The starting design was a 64-residue minibinder that laid two helices against a MoaD family protein from Vulcanisaeta.

Target sequence: MKIYVKFLTLLYEMTKTLRTEIELPDGATLLDLIRKIDNAIYPGFSKVILDCNNKIKDKFLVLINGRSPDFLNGVDTKLSDGDEVTFLPHCGVA

Starting binder sequence: PSAAETAKIIREHTREVPDLIRQVRRNARGKEREAAPRIIASIMRANRIFAERALQRVKEAENQ

Co-folded model of the target and the binder:
Amino acid sequence: MKIYVKFLTLLYEMTKTLRTEIELPDGATLLDLIRKIDNAIYPGFSKVILDCNNKIKDKFLVLINGRSPDFLNGVDTKLSDGDEVTFLPHCGVA
Amino acid sequence: PSAAETAKIIREHTREVPDLIRQVRRNARGKEREAAPRIIASIMRANRIFAERALQRVKEAENQ
Repeated sequence: MKIYVKFLTLLYEMTKTLRTEIELPDGATLLDLIRKIDNAIYPGFSKVILDCNNKIKDKFLVLINGRSPDFLNGVDTKLSDGDEVTFLPHCGVA
Repeated sequence: PSAAETAKIIREHTREVPDLIRQVRRNARGKEREAAPRIIASIMRANRIFAERALQRVKEAENQ
């Protein structure tokens, strides 16, 4: 299946990539996508984005078709063909 | 970075933001709808900070 990936702002600067397409096996999860980015785009991406418990760090925002994994199944959220996954810094109200 | 490259990068990021906001609004469900305004605000703030910093770097370079 094909996943559309976008990196915005700080993550664009880090990866040097605004948009890319990543091929994953059917049934792959958000965690599988993050690990594929390590191999395909930026080594160490998963270590930047994930804590030691494989949770997305609070300073980052990940959206699957505009939905936060916090309302789905976290990093175990199953992806579908054509899904759009966007990575950016979390800039909450101070 | 040149002023032209900076303007292109800012423009590309600013074009992505409306699509992402539409996805957040369209696809939010149940309790998620209560969080959508904060998610949208975070997206807009991240892009604004990025654009402001990029423009400031161009202005500083133009003083050379």

All structures and outcomes here came from computational prediction, with nothing measured in an experiment.

The binder's first helix crossed the target's strands, where its Glu16 formed salt bridges with target Lys6 and Arg19. The second helix ran from target Phe71, past the loop bearing Cys91, to the target helix carrying Tyr12 and Glu13. Each trial mutated the current lead, the best binder so far, beginning with this design.

Trial 1 introduced I39T in the second helix, where isoleucine rested on target Leu63. The mutation was predicted to be tolerated, but offered no gain and was not kept. Threonine still met Leu63, suggesting that a smaller branched side chain sufficed.

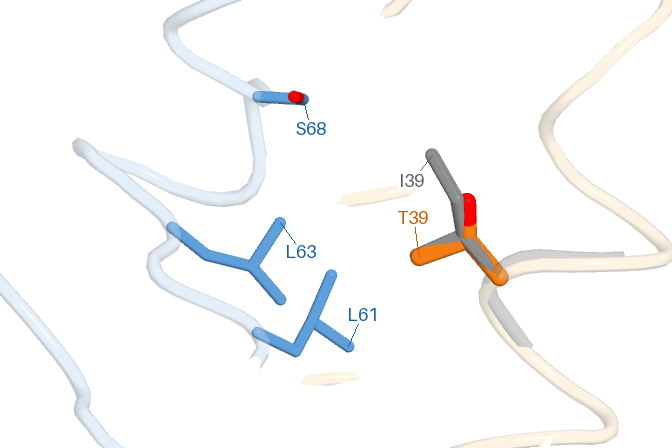
I39T beside target Leu61, Leu63 and Ser68, with the old side chain gray, the new one orange and target residues blue. Each close-up shows one of several predicted models, with close polar atoms joined by dashes; the description keeps to bonds found in a majority of the models.

Trial 2, F50N, replaced a second-helix ring lying against target Thr9, Tyr12 and Glu13. Computed binding went down. Asparagine reached only Thr9, and a new salt bridge from binder Arg53 to target Glu13 apparently could not make up for the ring's broad surface.

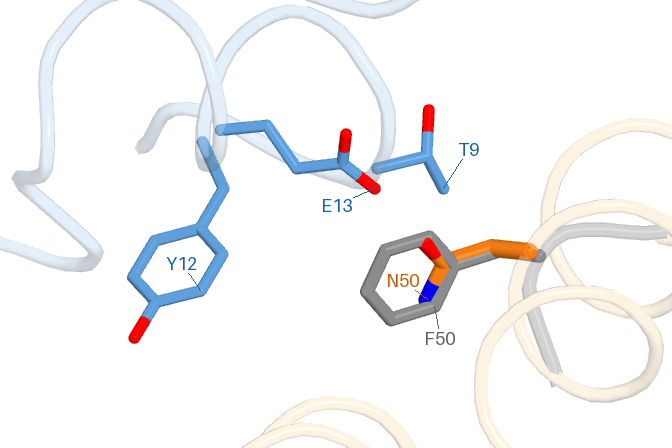
F50N with target Thr9, Tyr12 and Glu13.

Trial 3 made Q23M in the first helix. The glutamine touched target Asn65 and hydrogen-bonded to Glu84 and the Gly66 backbone. Computed binding held steady, and the current lead stayed. Methionine lay against Asn65 and Glu84 without either hydrogen bond, so those bonds seemed replaceable by packing.

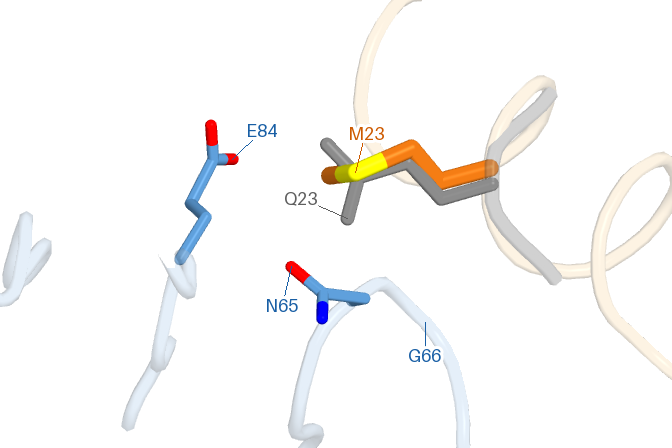
Q23M with target Asn65, Gly66 and Glu84.

Trial 4 combined Q23E and F50V, changing both that glutamine and the ring on target Thr9, Tyr12 and Glu13. The pair was predicted to be severely damaging. Binder Glu23 lost the glutamine's contacts and put a negative charge near target Glu84, while Val50 retained only target Thr9. Repulsion and lost packing probably outweighed contacts gained elsewhere, though their shares could not be separated.

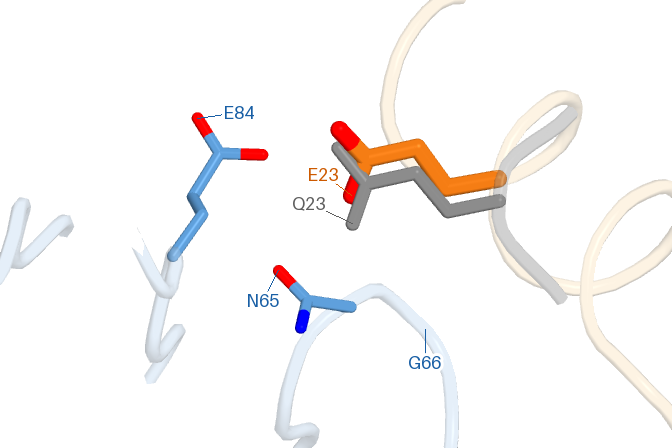
Q23E with target Asn65, Gly66 and Glu84.

Trial 5, Q23R, placed a positive charge where glutamine had bonded to target Gly66 and Glu84. It was predicted to be tolerated and was not adopted. Arginine touched target Asn65 and formed a salt bridge with Glu84, perhaps an even trade for the lost backbone bond.

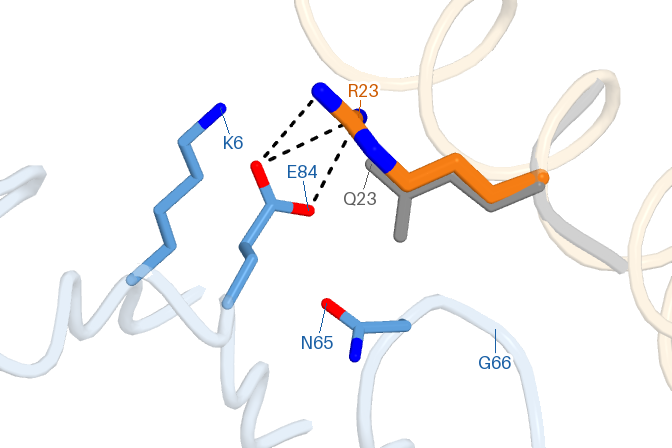
Q23R among target Lys6, Asn65, Gly66 and Glu84.

Trial 6 paired E32Q with F50Y in the second helix. Binder Glu32 had a salt bridge to target Arg67 and leaned on Phe71, while Phe50 covered target Thr9, Tyr12 and Glu13. Together the mutations were predicted to diminish binding. The glutamine exchanged its salt bridge for backbone hydrogen bonds to target Gly66 and Ser68, and the tyrosine bonded to Glu13 but left Tyr12. Either exchange might have been costly.

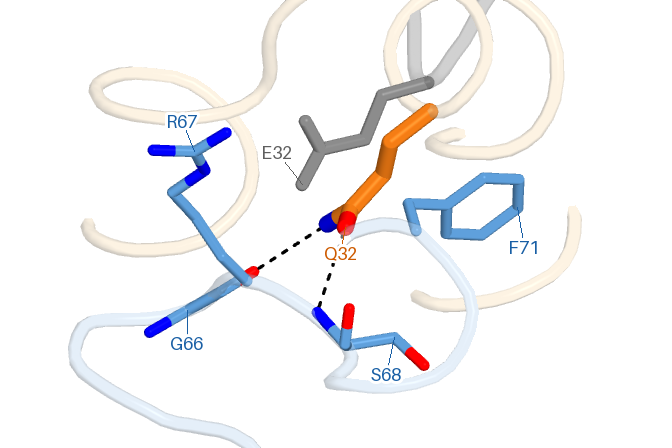
E32Q with target Gly66, Arg67, Ser68 and Phe71.

Trial 7 made V24T, at a first-helix valine touching target Gly66, and S42F, at a second-helix serine hydrogen-bonded to the target's Cys91 backbone. Computed binding went down. Threonine added a bond to the Gly66 backbone, phenylalanine met target His90 but lacked the serine's bond, and binder Ile43 came away from target Leu88. Bulk at position 42 was a plausible cause, although this trial did not isolate it.

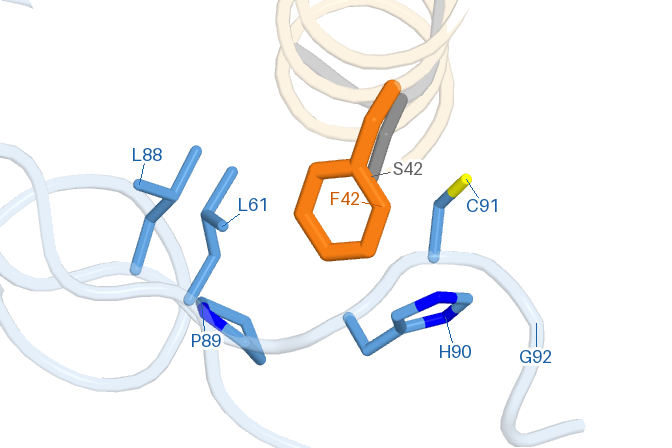
S42F near target Leu88, His90 and Cys91.

Trial 8 tested S42W alone, again replacing the serine bonded to target Cys91. It was predicted to be damaging. Tryptophan spread over target Phe60, Leu61, Pro89, His90 and Cys91 and bonded to the Pro89 backbone. However, the serine's bond vanished, and binder Ile43 and Ala46 lost target Leu88 and Cys91, respectively. The large ring likely gained its contacts at the expense of the helix's close fit.

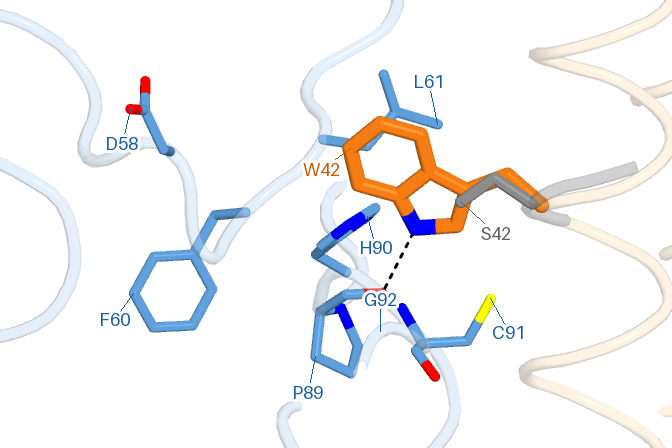
S42W with target Phe60, Leu61, Pro89, His90 and Cys91.

Trial 9, L20Y, enlarged a first-helix leucine seated on Leu63 and Thr86 of the target's strands. Computed binding went down sharply. Tyrosine kept Thr86 but left Leu63 for target Lys6 and Leu8. Binder Glu16 lost its contact with Leu8, and binder Ile39 its contact with Leu63, suggesting that the ring was too large for the site.

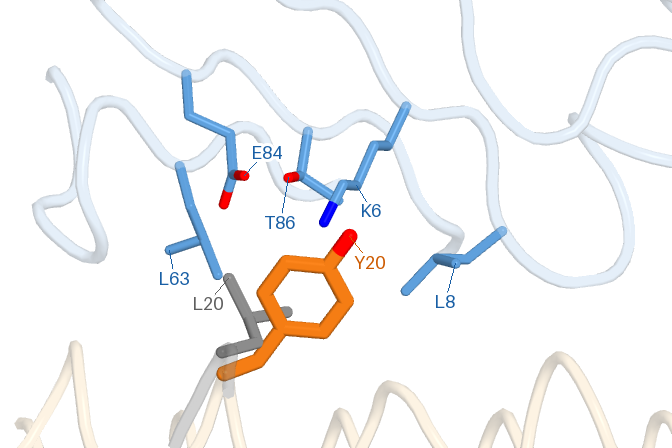
L20Y among target Lys6, Leu8, Leu63 and Thr86.

Trial 10 changed the same leucine on target Leu63 and Thr86 with L20N. This was predicted to be tolerated, leaving the current lead in place. Asparagine hydrogen-bonded to target Lys6 and Thr86. Binder Ile39 again lost Leu63, so size explained the tyrosine result better than that lost contact did.

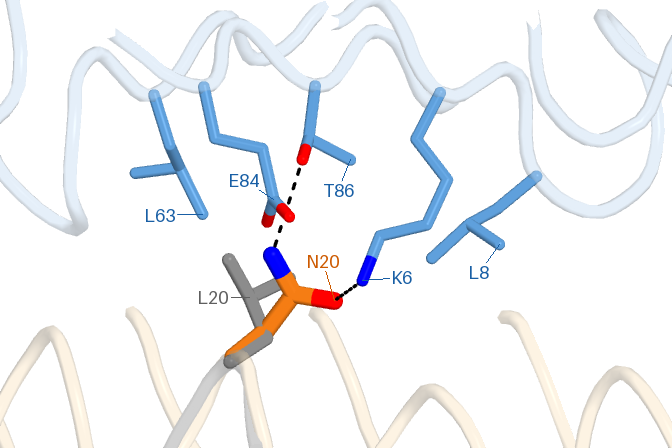
L20N among target Lys6, Leu8, Leu63 and Thr86.

Trial 11, R29Q, removed a positive charge in the binder's loop that sat near target Arg67. Computed binding was essentially unchanged, and the mutation was dropped. Glutamine settled against Arg67, but the original repulsion had probably been mild.

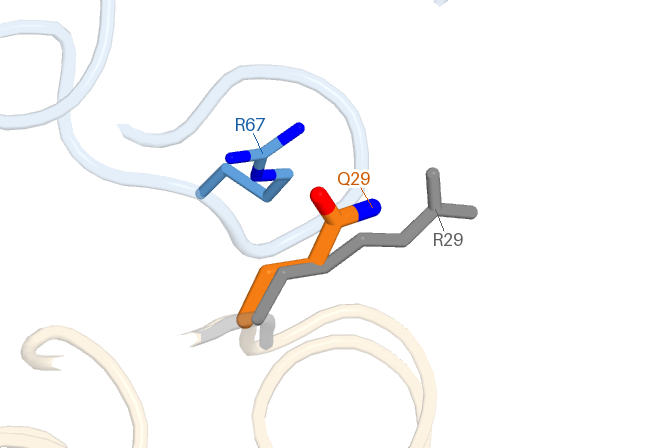
R29Q beside target Arg67.

Trial 12 combined V24I and R45K. The valine touched target Gly66, and the second-helix arginine lay against target Cys91 and bonded to its backbone. The pair was predicted to be tolerated and was not retained. Isoleucine additionally reached target Leu63, while lysine touched Cys91 and Val93 and bonded to the target's Gly92 backbone. These conservative replacements appeared to do much the same jobs.

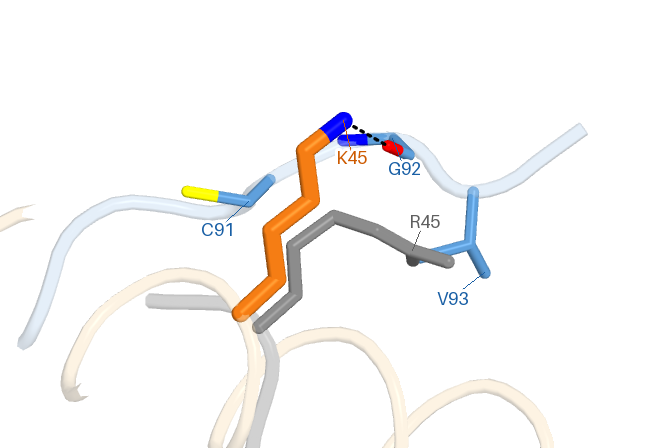
R45K with target Cys91, Gly92 and Val93.

Trial 13 introduced A54L at a second-helix alanine with no lasting target contact. Computed binding went up, and this variant became the current lead. Leucine only grazed target Glu13, so the contacts did not explain the gain.

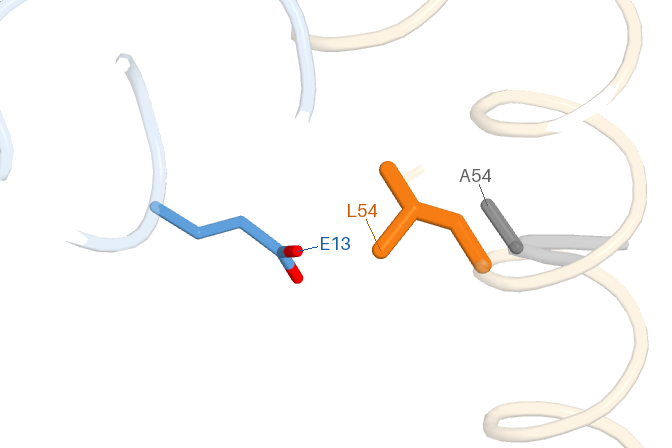
A54L near target Glu13.

Trial 14, H13N, shortened a first-helix histidine that nestled against target Leu8, Thr9 and Tyr12 and bonded to the Thr9 backbone. It was predicted to be advantageous and joined A54L in the current lead. Asparagine kept only the hydrogen bond. Binder Ile43 gained target Leu63, while binder Glu12 and Phe50 lost target Leu18 and Tyr12, respectively. A smaller residue making the same bond may have let the helices sit more comfortably.

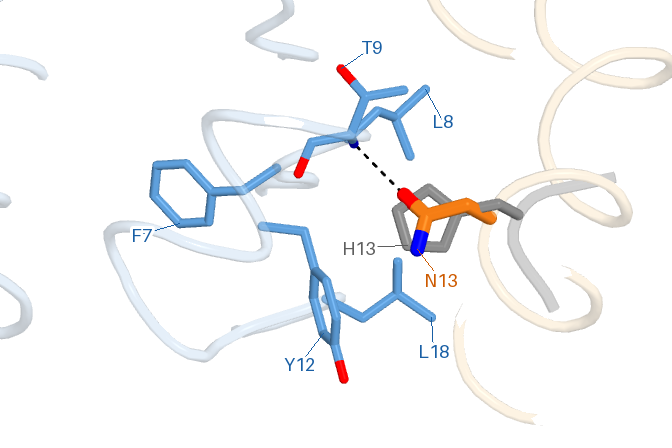
H13N with target Leu8, Thr9, Tyr12 and Leu18.

Trial 15 made I49L in the second helix, where isoleucine just brushed target Cys91. Computed binding stayed level, so the isoleucine remained. Leucine made equally faint contact, which likely left little for a change in branching to affect.

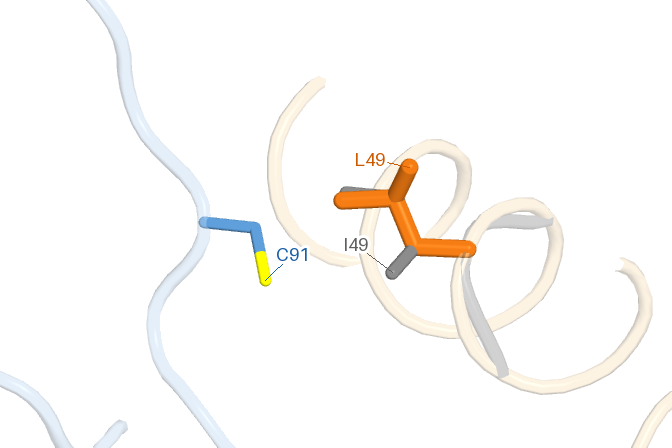
I49L near target Cys91.

Trial 16 joined P18N, at a first-helix proline without stable target contact, to R53M, at a second-helix arginine that skimmed target Leu10. The pair was predicted to boost binding, and both entered the current lead. Methionine packed against Leu10, while the asparagine made no lasting contact. Binder Glu16 gained target Leu18 and Phe50 regained target Tyr12, though Ile43 lost target Leu63. Better nonpolar packing, a more regular helix without proline, or both could have been responsible.

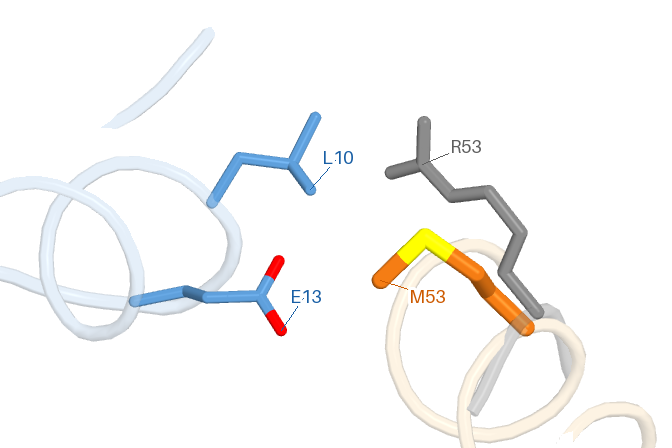
R53M with target Leu10 and Glu13.

Trial 17 made A7E and A41E, one in each helix, at alanines that did not consistently touch the target. They were predicted to be tolerated but were not carried forward. Neither glutamate found a target partner, presumably leaving both charges in solvent.

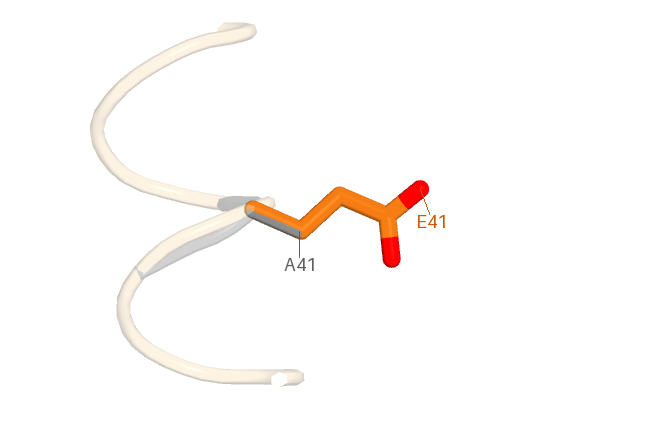
A41E, with no target residue near enough to show.

Trial 18, N47S, shortened a second-helix asparagine in glancing contact with target Thr9. Computed binding was about the same, and the current lead stood. Serine also only brushed Thr9, suggesting a minor role for this position.

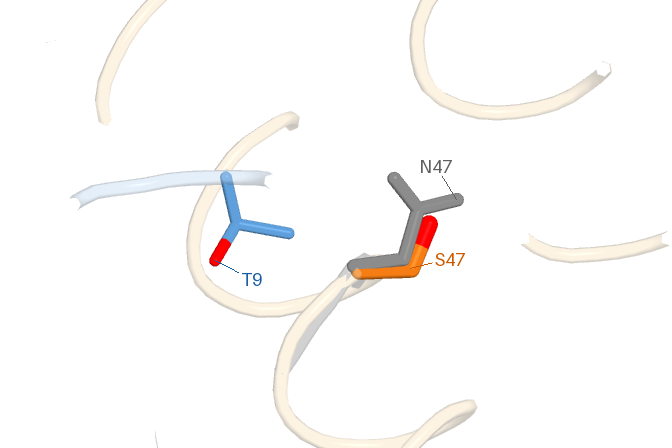
N47S near target Thr9.

The best design carried H13N, P18N, R53M and A54L. Its computed binding was far better than that of the starting design, and its interface was confidently predicted.

Final binder sequence: PSAAETAKIIRENTREVNDLIRQVRRNARGKEREAAPRIIASIMRANRIFAEMLLQRVKEAENQ

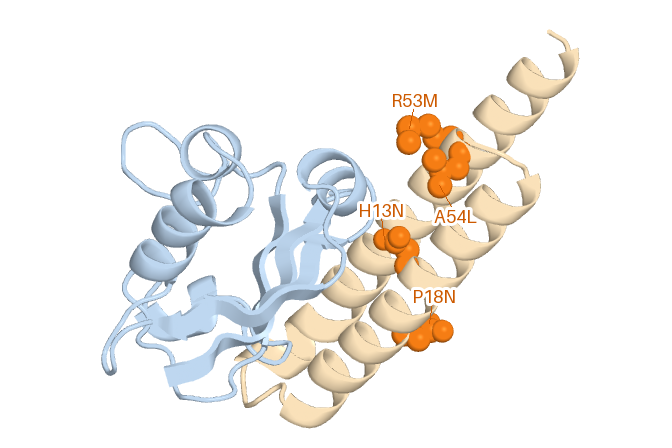
The final complex, with the target pale blue, the binder pale orange and the mutated side chains as orange spheres.

The predictions favored a binder with compact side chains where it approached the target closely: asparagine at position 13 and serine at 42, bonding to the backbones of target Thr9 and Cys91, and leucine or asparagine at 20 over the target's strands. Near the target helix bearing Leu10, Tyr12 and Glu13, they favored larger nonpolar residues: phenylalanine at 50, leucine at 54 and methionine at 53, the last tested only alongside P18N. Binder Glu16, Asp19, Glu32 and Arg57 supplied salt bridges in the final model, although none was mutated alone.

Binder position 23 accepted neutral or positive side chains, and positions 29, 39, 47 and 49 each tolerated the replacement tried. The predictions argued against a bulky ring at 20 or 42 and a small residue at 50. Less certainly, because the evidence came from paired mutations, they also disfavored an acid facing target Glu84, tyrosine at 50 and loss of the charge facing target Arg67.